Scientist: The target is a pyrrolo-quinoline quinone repeat domain-containing protein from Chloroflexota, possibly just one domain of it.

Target: MSGSVYIGSEDFTLRAFDSATGTPLWSYLTGGQVLGGPTATSSAVYFGSNDNNVYALDASTGANLWTVDRQRKWDTFGPENKRDYCR

Starting nanobody: QVQLQESGGGLVQAGGSLRLSCAASEHIDSFLALGWFRQAPGKEREFVAAIVNRSGRTYYADSVKGRFTISRDNAKRTQYLQMSSLKPEDTAVYYCAAMRRPGTILSPEDYNYWGQGTQVTVSS

Numbering runs sequentially along each chain, without an antibody scheme. Where is the site?

Colleague: It spans target strand residues F12, T13, R15, S27, Y28, L29 and Y55, and loop residues D11, T30, G31, D51, T61, G62 and A63. All structures and outcomes here are computed, with no measured affinities behind them.

Scientist: The first design changes the nanobody with L32I in CDR1 and S55Y in CDR2. L32 rests against target L29, and S55 against target D11. What happens?

Colleague: The pair is predicted to diminish binding. I32 still meets L29, while the new tyrosine touches target E10, D11 and F12 and hydrogen-bonds to the E10 backbone. These added contacts don't explain the loss.

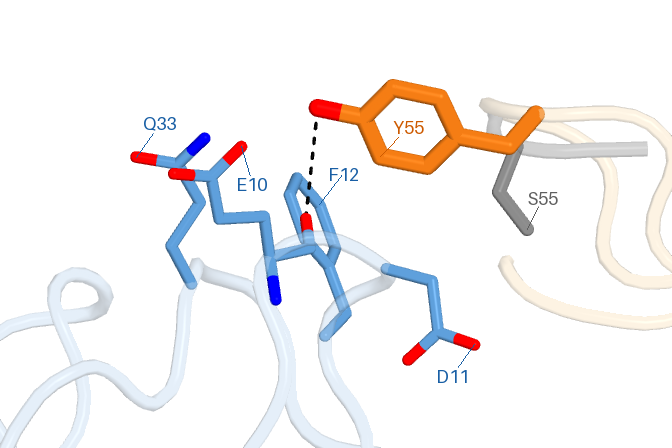
S55Y beside target E10, D11 and F12, with the old side chain gray, the new one orange and target residues blue. Each close-up shows one of several predicted models, with close polar atoms joined by dashes; the description keeps to bonds found in a majority of the models.

Scientist: What about R57K with G103N? R57 in CDR2 forms a salt bridge with target D11, near target R15. G103 in CDR3 makes a backbone-to-backbone hydrogen bond with target L29.

Colleague: That design is far less likely to bind, by the model, and has no reliable pose. Lysine keeps the charge but alters the reach, and asparagine restricts the backbone. Either could matter.

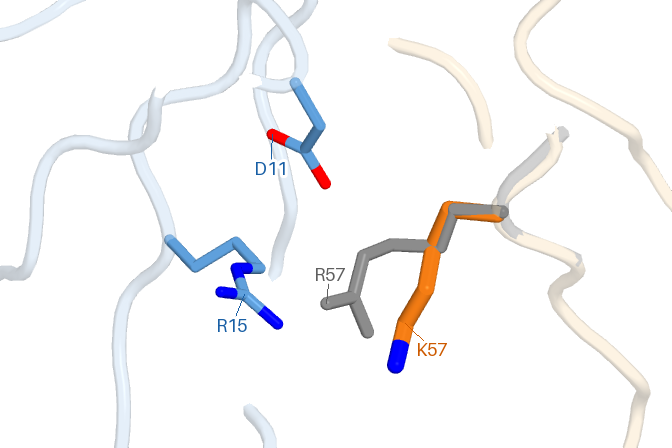
R57K laid onto the earlier pose, with target D11 and R15.

Scientist: And G103Y alone, replacing the glycine bonded to target L29?

Colleague: It is predicted to be strongly deleterious, leaving the nanobody's placement uncertain. Close backbone pairing may leave little room for a ring, or the loop may need glycine's flexibility.

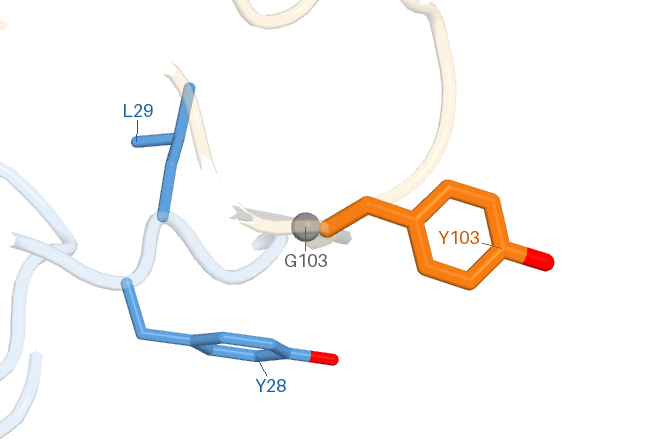
G103Y laid onto the earlier pose, with target Y28 and L29.

Scientist: Suppose G103Y comes with A33L in CDR1, where alanine only grazes target L29.

Colleague: This badly underperforms in silico, with no settled pose. G103Y does that alone, so we learn little about leucine.

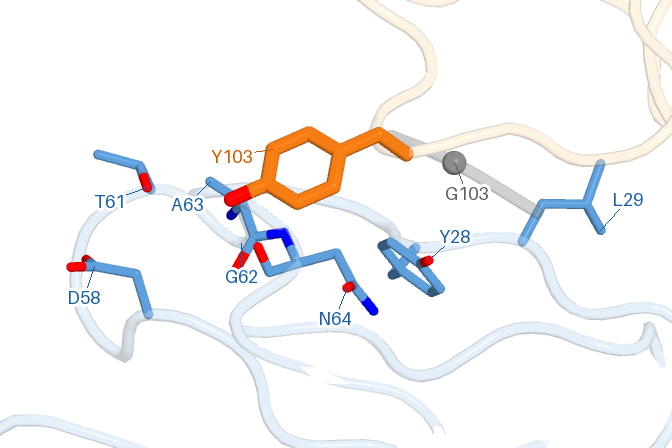
G103Y laid onto the earlier pose, with target Y28, L29 and G62 among its neighbors.

Scientist: How about Y59E and T104F? Y59 in CDR2 lies against target S27, and T104 in CDR3 hydrogen-bonds to the backbone of target G62.

Colleague: Predicted binding falls sharply, and no dependable complex emerges. Phenylalanine adds bulk and removes the bonding hydroxyl, while glutamate replaces a ring with a charge. Their effects can't be separated here.

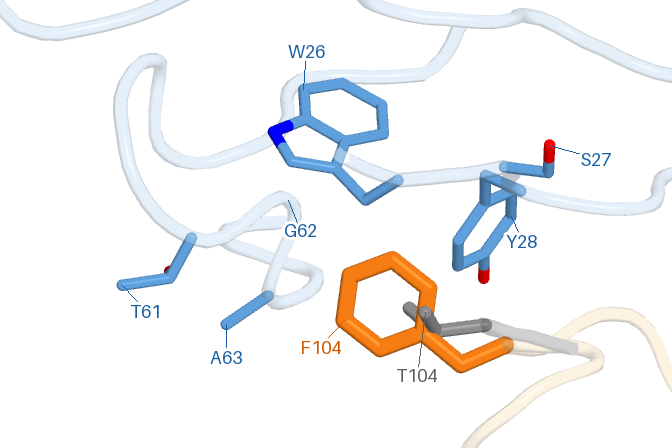
T104F with target W26 to Y28 and T61 to A63.

Scientist: Next is R54H in CDR2, whose arginine leans on target F12, with G103S at the backbone link to target L29.

Colleague: The design is predicted to bind much more weakly, and its pose is unresolved. Even serine may disturb the loop, though histidine could also contribute.

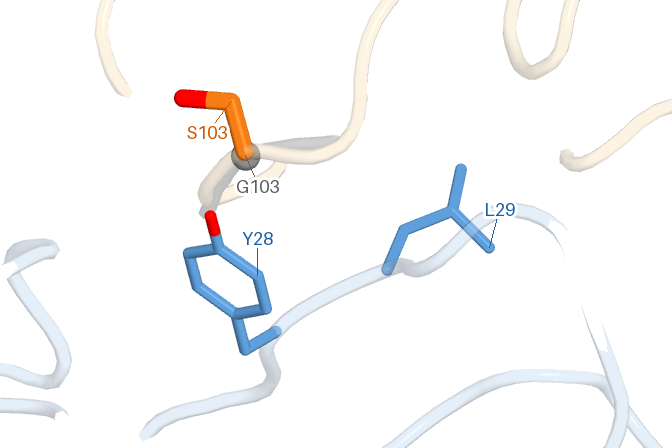
G103S with target Y28 and L29.

Scientist: What does G103I alone do at that same link?

Colleague: It is predicted to diminish binding greatly, again without a trustworthy pose. A branched side chain probably restricts or crowds the backbone. The starting nanobody remains the running best.

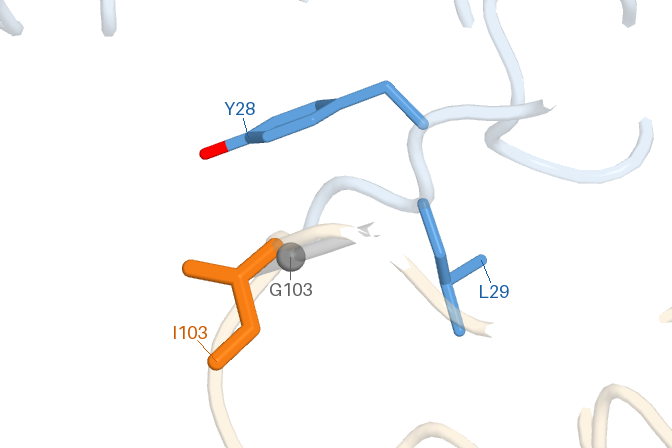
G103I laid onto the earlier pose, with target Y28 and L29.

Scientist: Consider V52I in CDR2 with T104I. V52 touches target L29, and T104 has that hydrogen bond to target G62.

Colleague: This outperforms the start in silico and becomes the running best. I52 reaches target D11 as well as L29, and I104 gives up the hydrogen bond to nestle against target Y28 and G62. Fuller nonpolar packing plausibly helps, but neither change earns the credit alone.

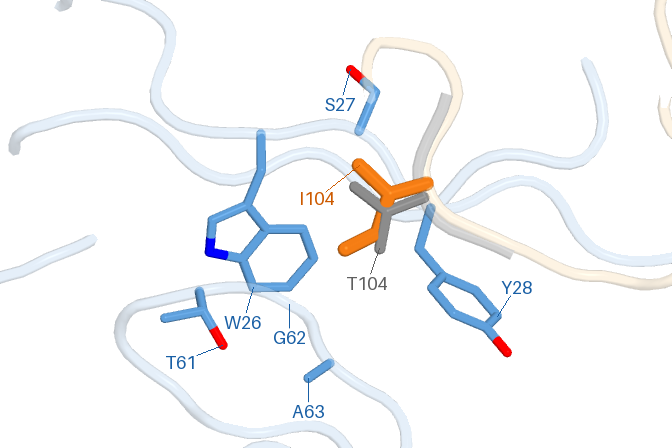
T104I with target W26 to Y28 and T61 to A63.

Scientist: From there, take I52V and G103F. I52 contacts target D11 and L29, and G103 pairs with the L29 backbone.

Colleague: Together they are predicted to be highly deleterious, and the model cannot place the nanobody securely. Phenylalanine probably shares tyrosine's difficulty, although shortening residue 52 may also cost something.

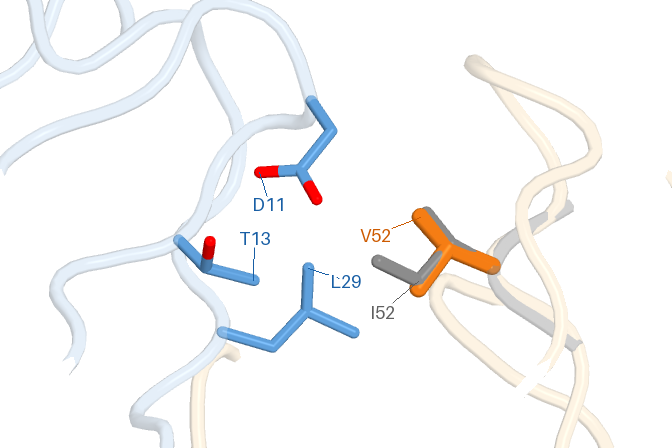
I52V laid onto the earlier pose, with target D11, T13 and L29.

Scientist: What about S55A, where serine sits against target D11?

Colleague: It is predicted to boost binding and is carried forward. Alanine keeps the D11 contact, so the contacts offer no clear explanation. Perhaps a hydroxyl without a hydrogen-bond partner on the target is costly to bury.

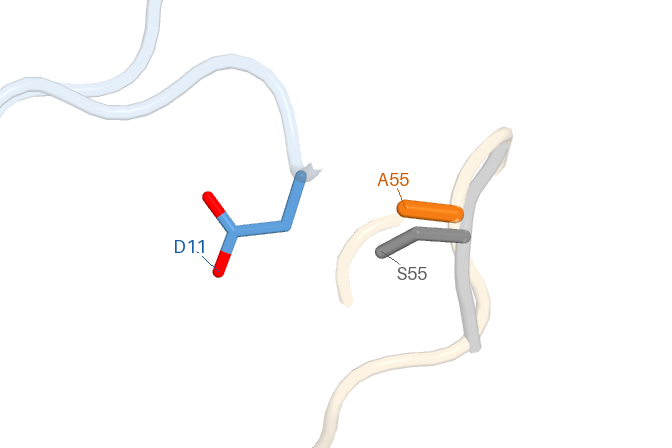
S55A with target D11.

Scientist: Now G103Y with I105F in CDR3. G103 bonds to target L29, while I105 touches L29 and makes a backbone-to-backbone hydrogen bond with target S27.

Colleague: The model finds this far less likely to bind and gives no firm pose. Both backbone links could be disturbed, but G103Y prevents a separate verdict on phenylalanine.

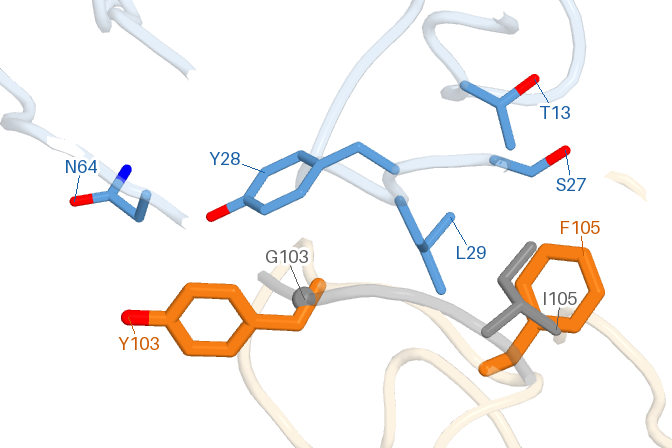
I105F and G103Y laid onto the earlier pose, with target S27, Y28 and L29 among their neighbors.

Scientist: And R54D alone, replacing the arginine against target F12?

Colleague: That is predicted to bind more weakly than the running best. Aspartate still touches F12, but a short, negative side chain probably suits an aromatic ring less well, especially next to the target's acidic D11.

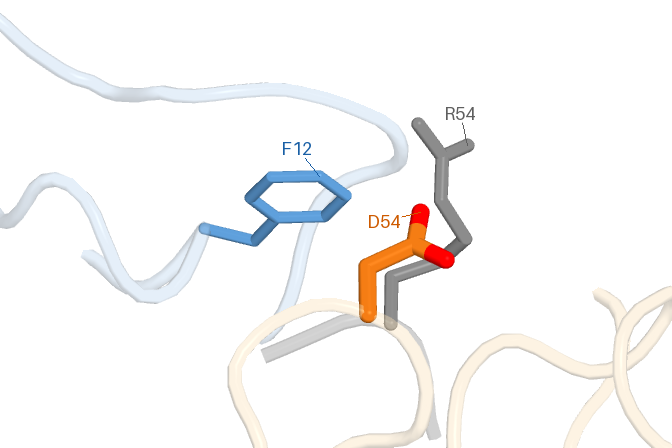
R54D with target F12.

Scientist: Then there's N53V with Y59E, both in CDR2. N53 has no lasting target contact, and Y59 touches target S27.

Colleague: The combination is predicted to be beneficial and becomes the running best. E59 forms a salt bridge with target R15, despite the like charge of target D11 nearby. V53 makes no persistent contact, and I52 loses its touch on D11. The bridge is a plausible reason, though valine could help shape the loop. Y59E's earlier setback may therefore reflect T104F or the different background.

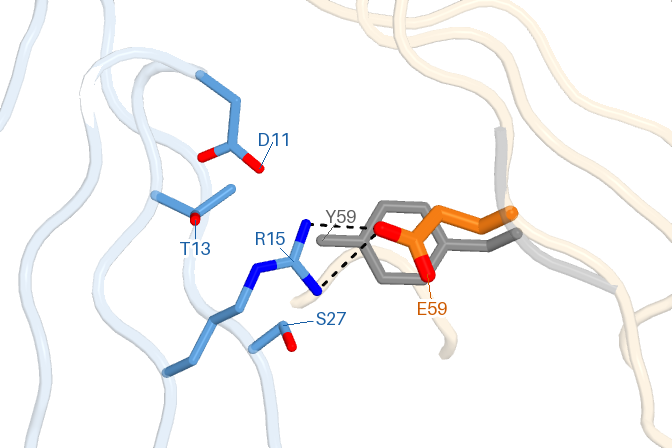
Y59E with target D11, T13, R15 and S27.

Scientist: What if I52V comes alone, shortening the side chain against target L29?

Colleague: It underperforms in silico by a wide margin. Valine still touches L29, so the contacts don't account for the size of the drop. Isoleucine's extra carbon may fill the space more snugly.

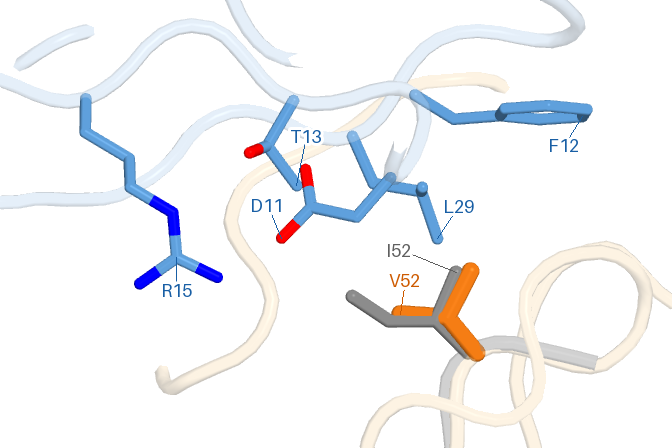
I52V with target D11, F12, T13, R15 and L29.

Scientist: How do R57H and G103R fare? R57 has its salt bridge to target D11, and G103 its backbone bond to target L29.

Colleague: They are predicted to diminish binding severely. H57 touches D11 and hydrogen-bonds to target R15, but the salt bridge is gone. I52 regains D11, and R103 keeps the backbone bond, so replacing glycine need not break it. The lost charge pair or loop strain could be responsible.

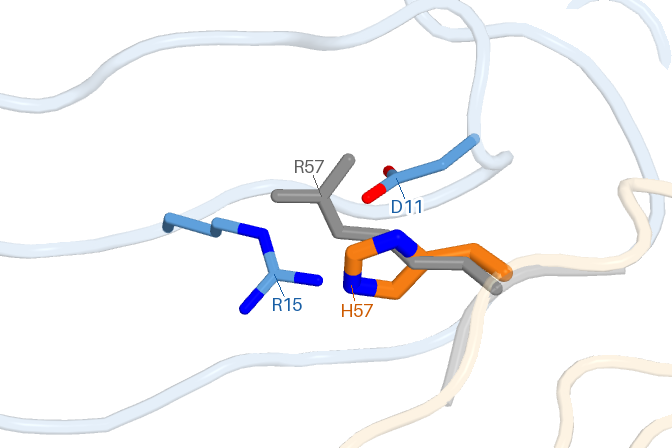
R57H with target D11 and R15.

Scientist: Take E59R with I104F. E59 pairs with target R15, and I104 now rests on target G62.

Colleague: Much weaker binding is predicted. R59 loses the salt bridge and merely brushes target S27. F104 spreads across target W26, S27, Y28, G62 and A63, yet the binder's R57 loses its bridge to D11 and I105 its backbone bond to S27. Charge repulsion from R15 or the bulky ring may shift the interface.

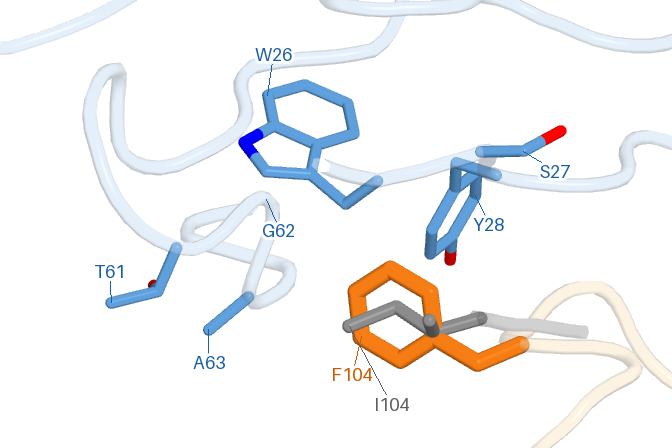
I104F with target W26 to Y28 and T61 to A63.

Scientist: What about P102L with G103R? P102 in CDR3 sits against target Y28, T30 and Y55, just before the glycine bonded to target L29.

Colleague: This is predicted to be very deleterious, with no credible pose. Proline and glycine may together set the loop's shape, but proline's share is unknown.

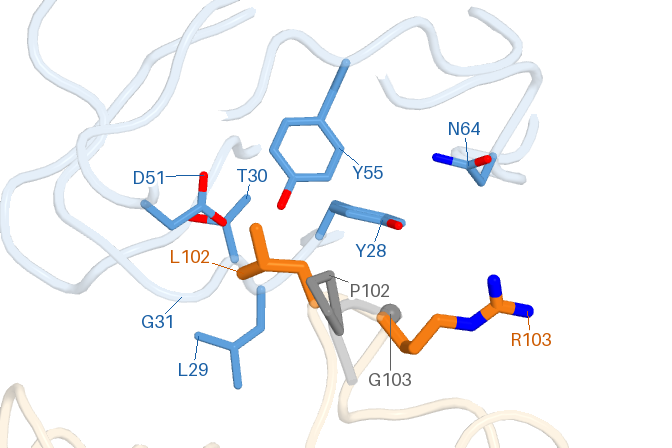
P102L and G103R laid onto the earlier pose, with target Y28 to G31, D51 and Y55.

Scientist: Which design is best overall?

Colleague: The one carrying V52I, N53V, S55A, Y59E and T104I. It far outperforms the start in silico, and its interface is confidently predicted.

Final nanobody: QVQLQESGGGLVQAGGSLRLSCAASEHIDSFLALGWFRQAPGKEREFVAAIIVRAGRTEYADSVKGRFTISRDNAKRTQYLQMSSLKPEDTAVYYCAAMRRPGIILSPEDYNYWGQGTQVTVSS

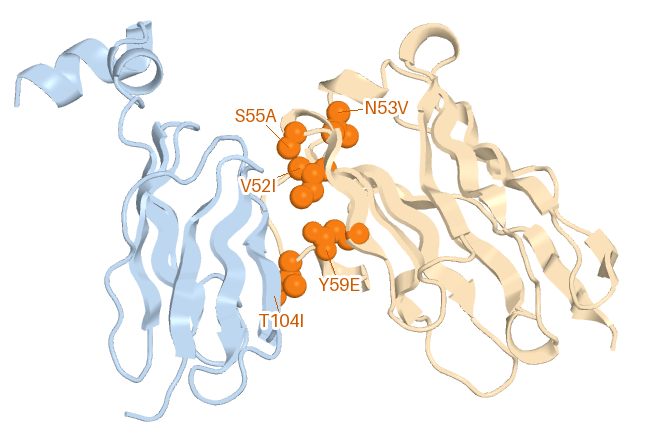
The final complex, with the target pale blue, the binder pale orange and side chains that differ from the start as orange spheres.

Scientist: So what does this target want from a binder?

Colleague: The predictions favor nonpolar side chains around target L29, supplied by the binder's L32, I52, M99 and I105, with isoleucine preferred over valine at 52. They favor CDR3 backbone pairing, G103 with target L29 and I105 with target S27, supported by P102 against the target's aromatic rings and I104 against target G62. In CDR2, they favor a small alanine at 55, R54 against target F12, and complementary charges: R57 for target D11 and E59 for target R15.

Above all, they argue against replacing G103, since every design that does so fares far worse. Aspartate at 54 is also disfavored. Tyrosine at 55, phenylalanine at 104 and arginine at 59 look risky, though each appears only alongside another change.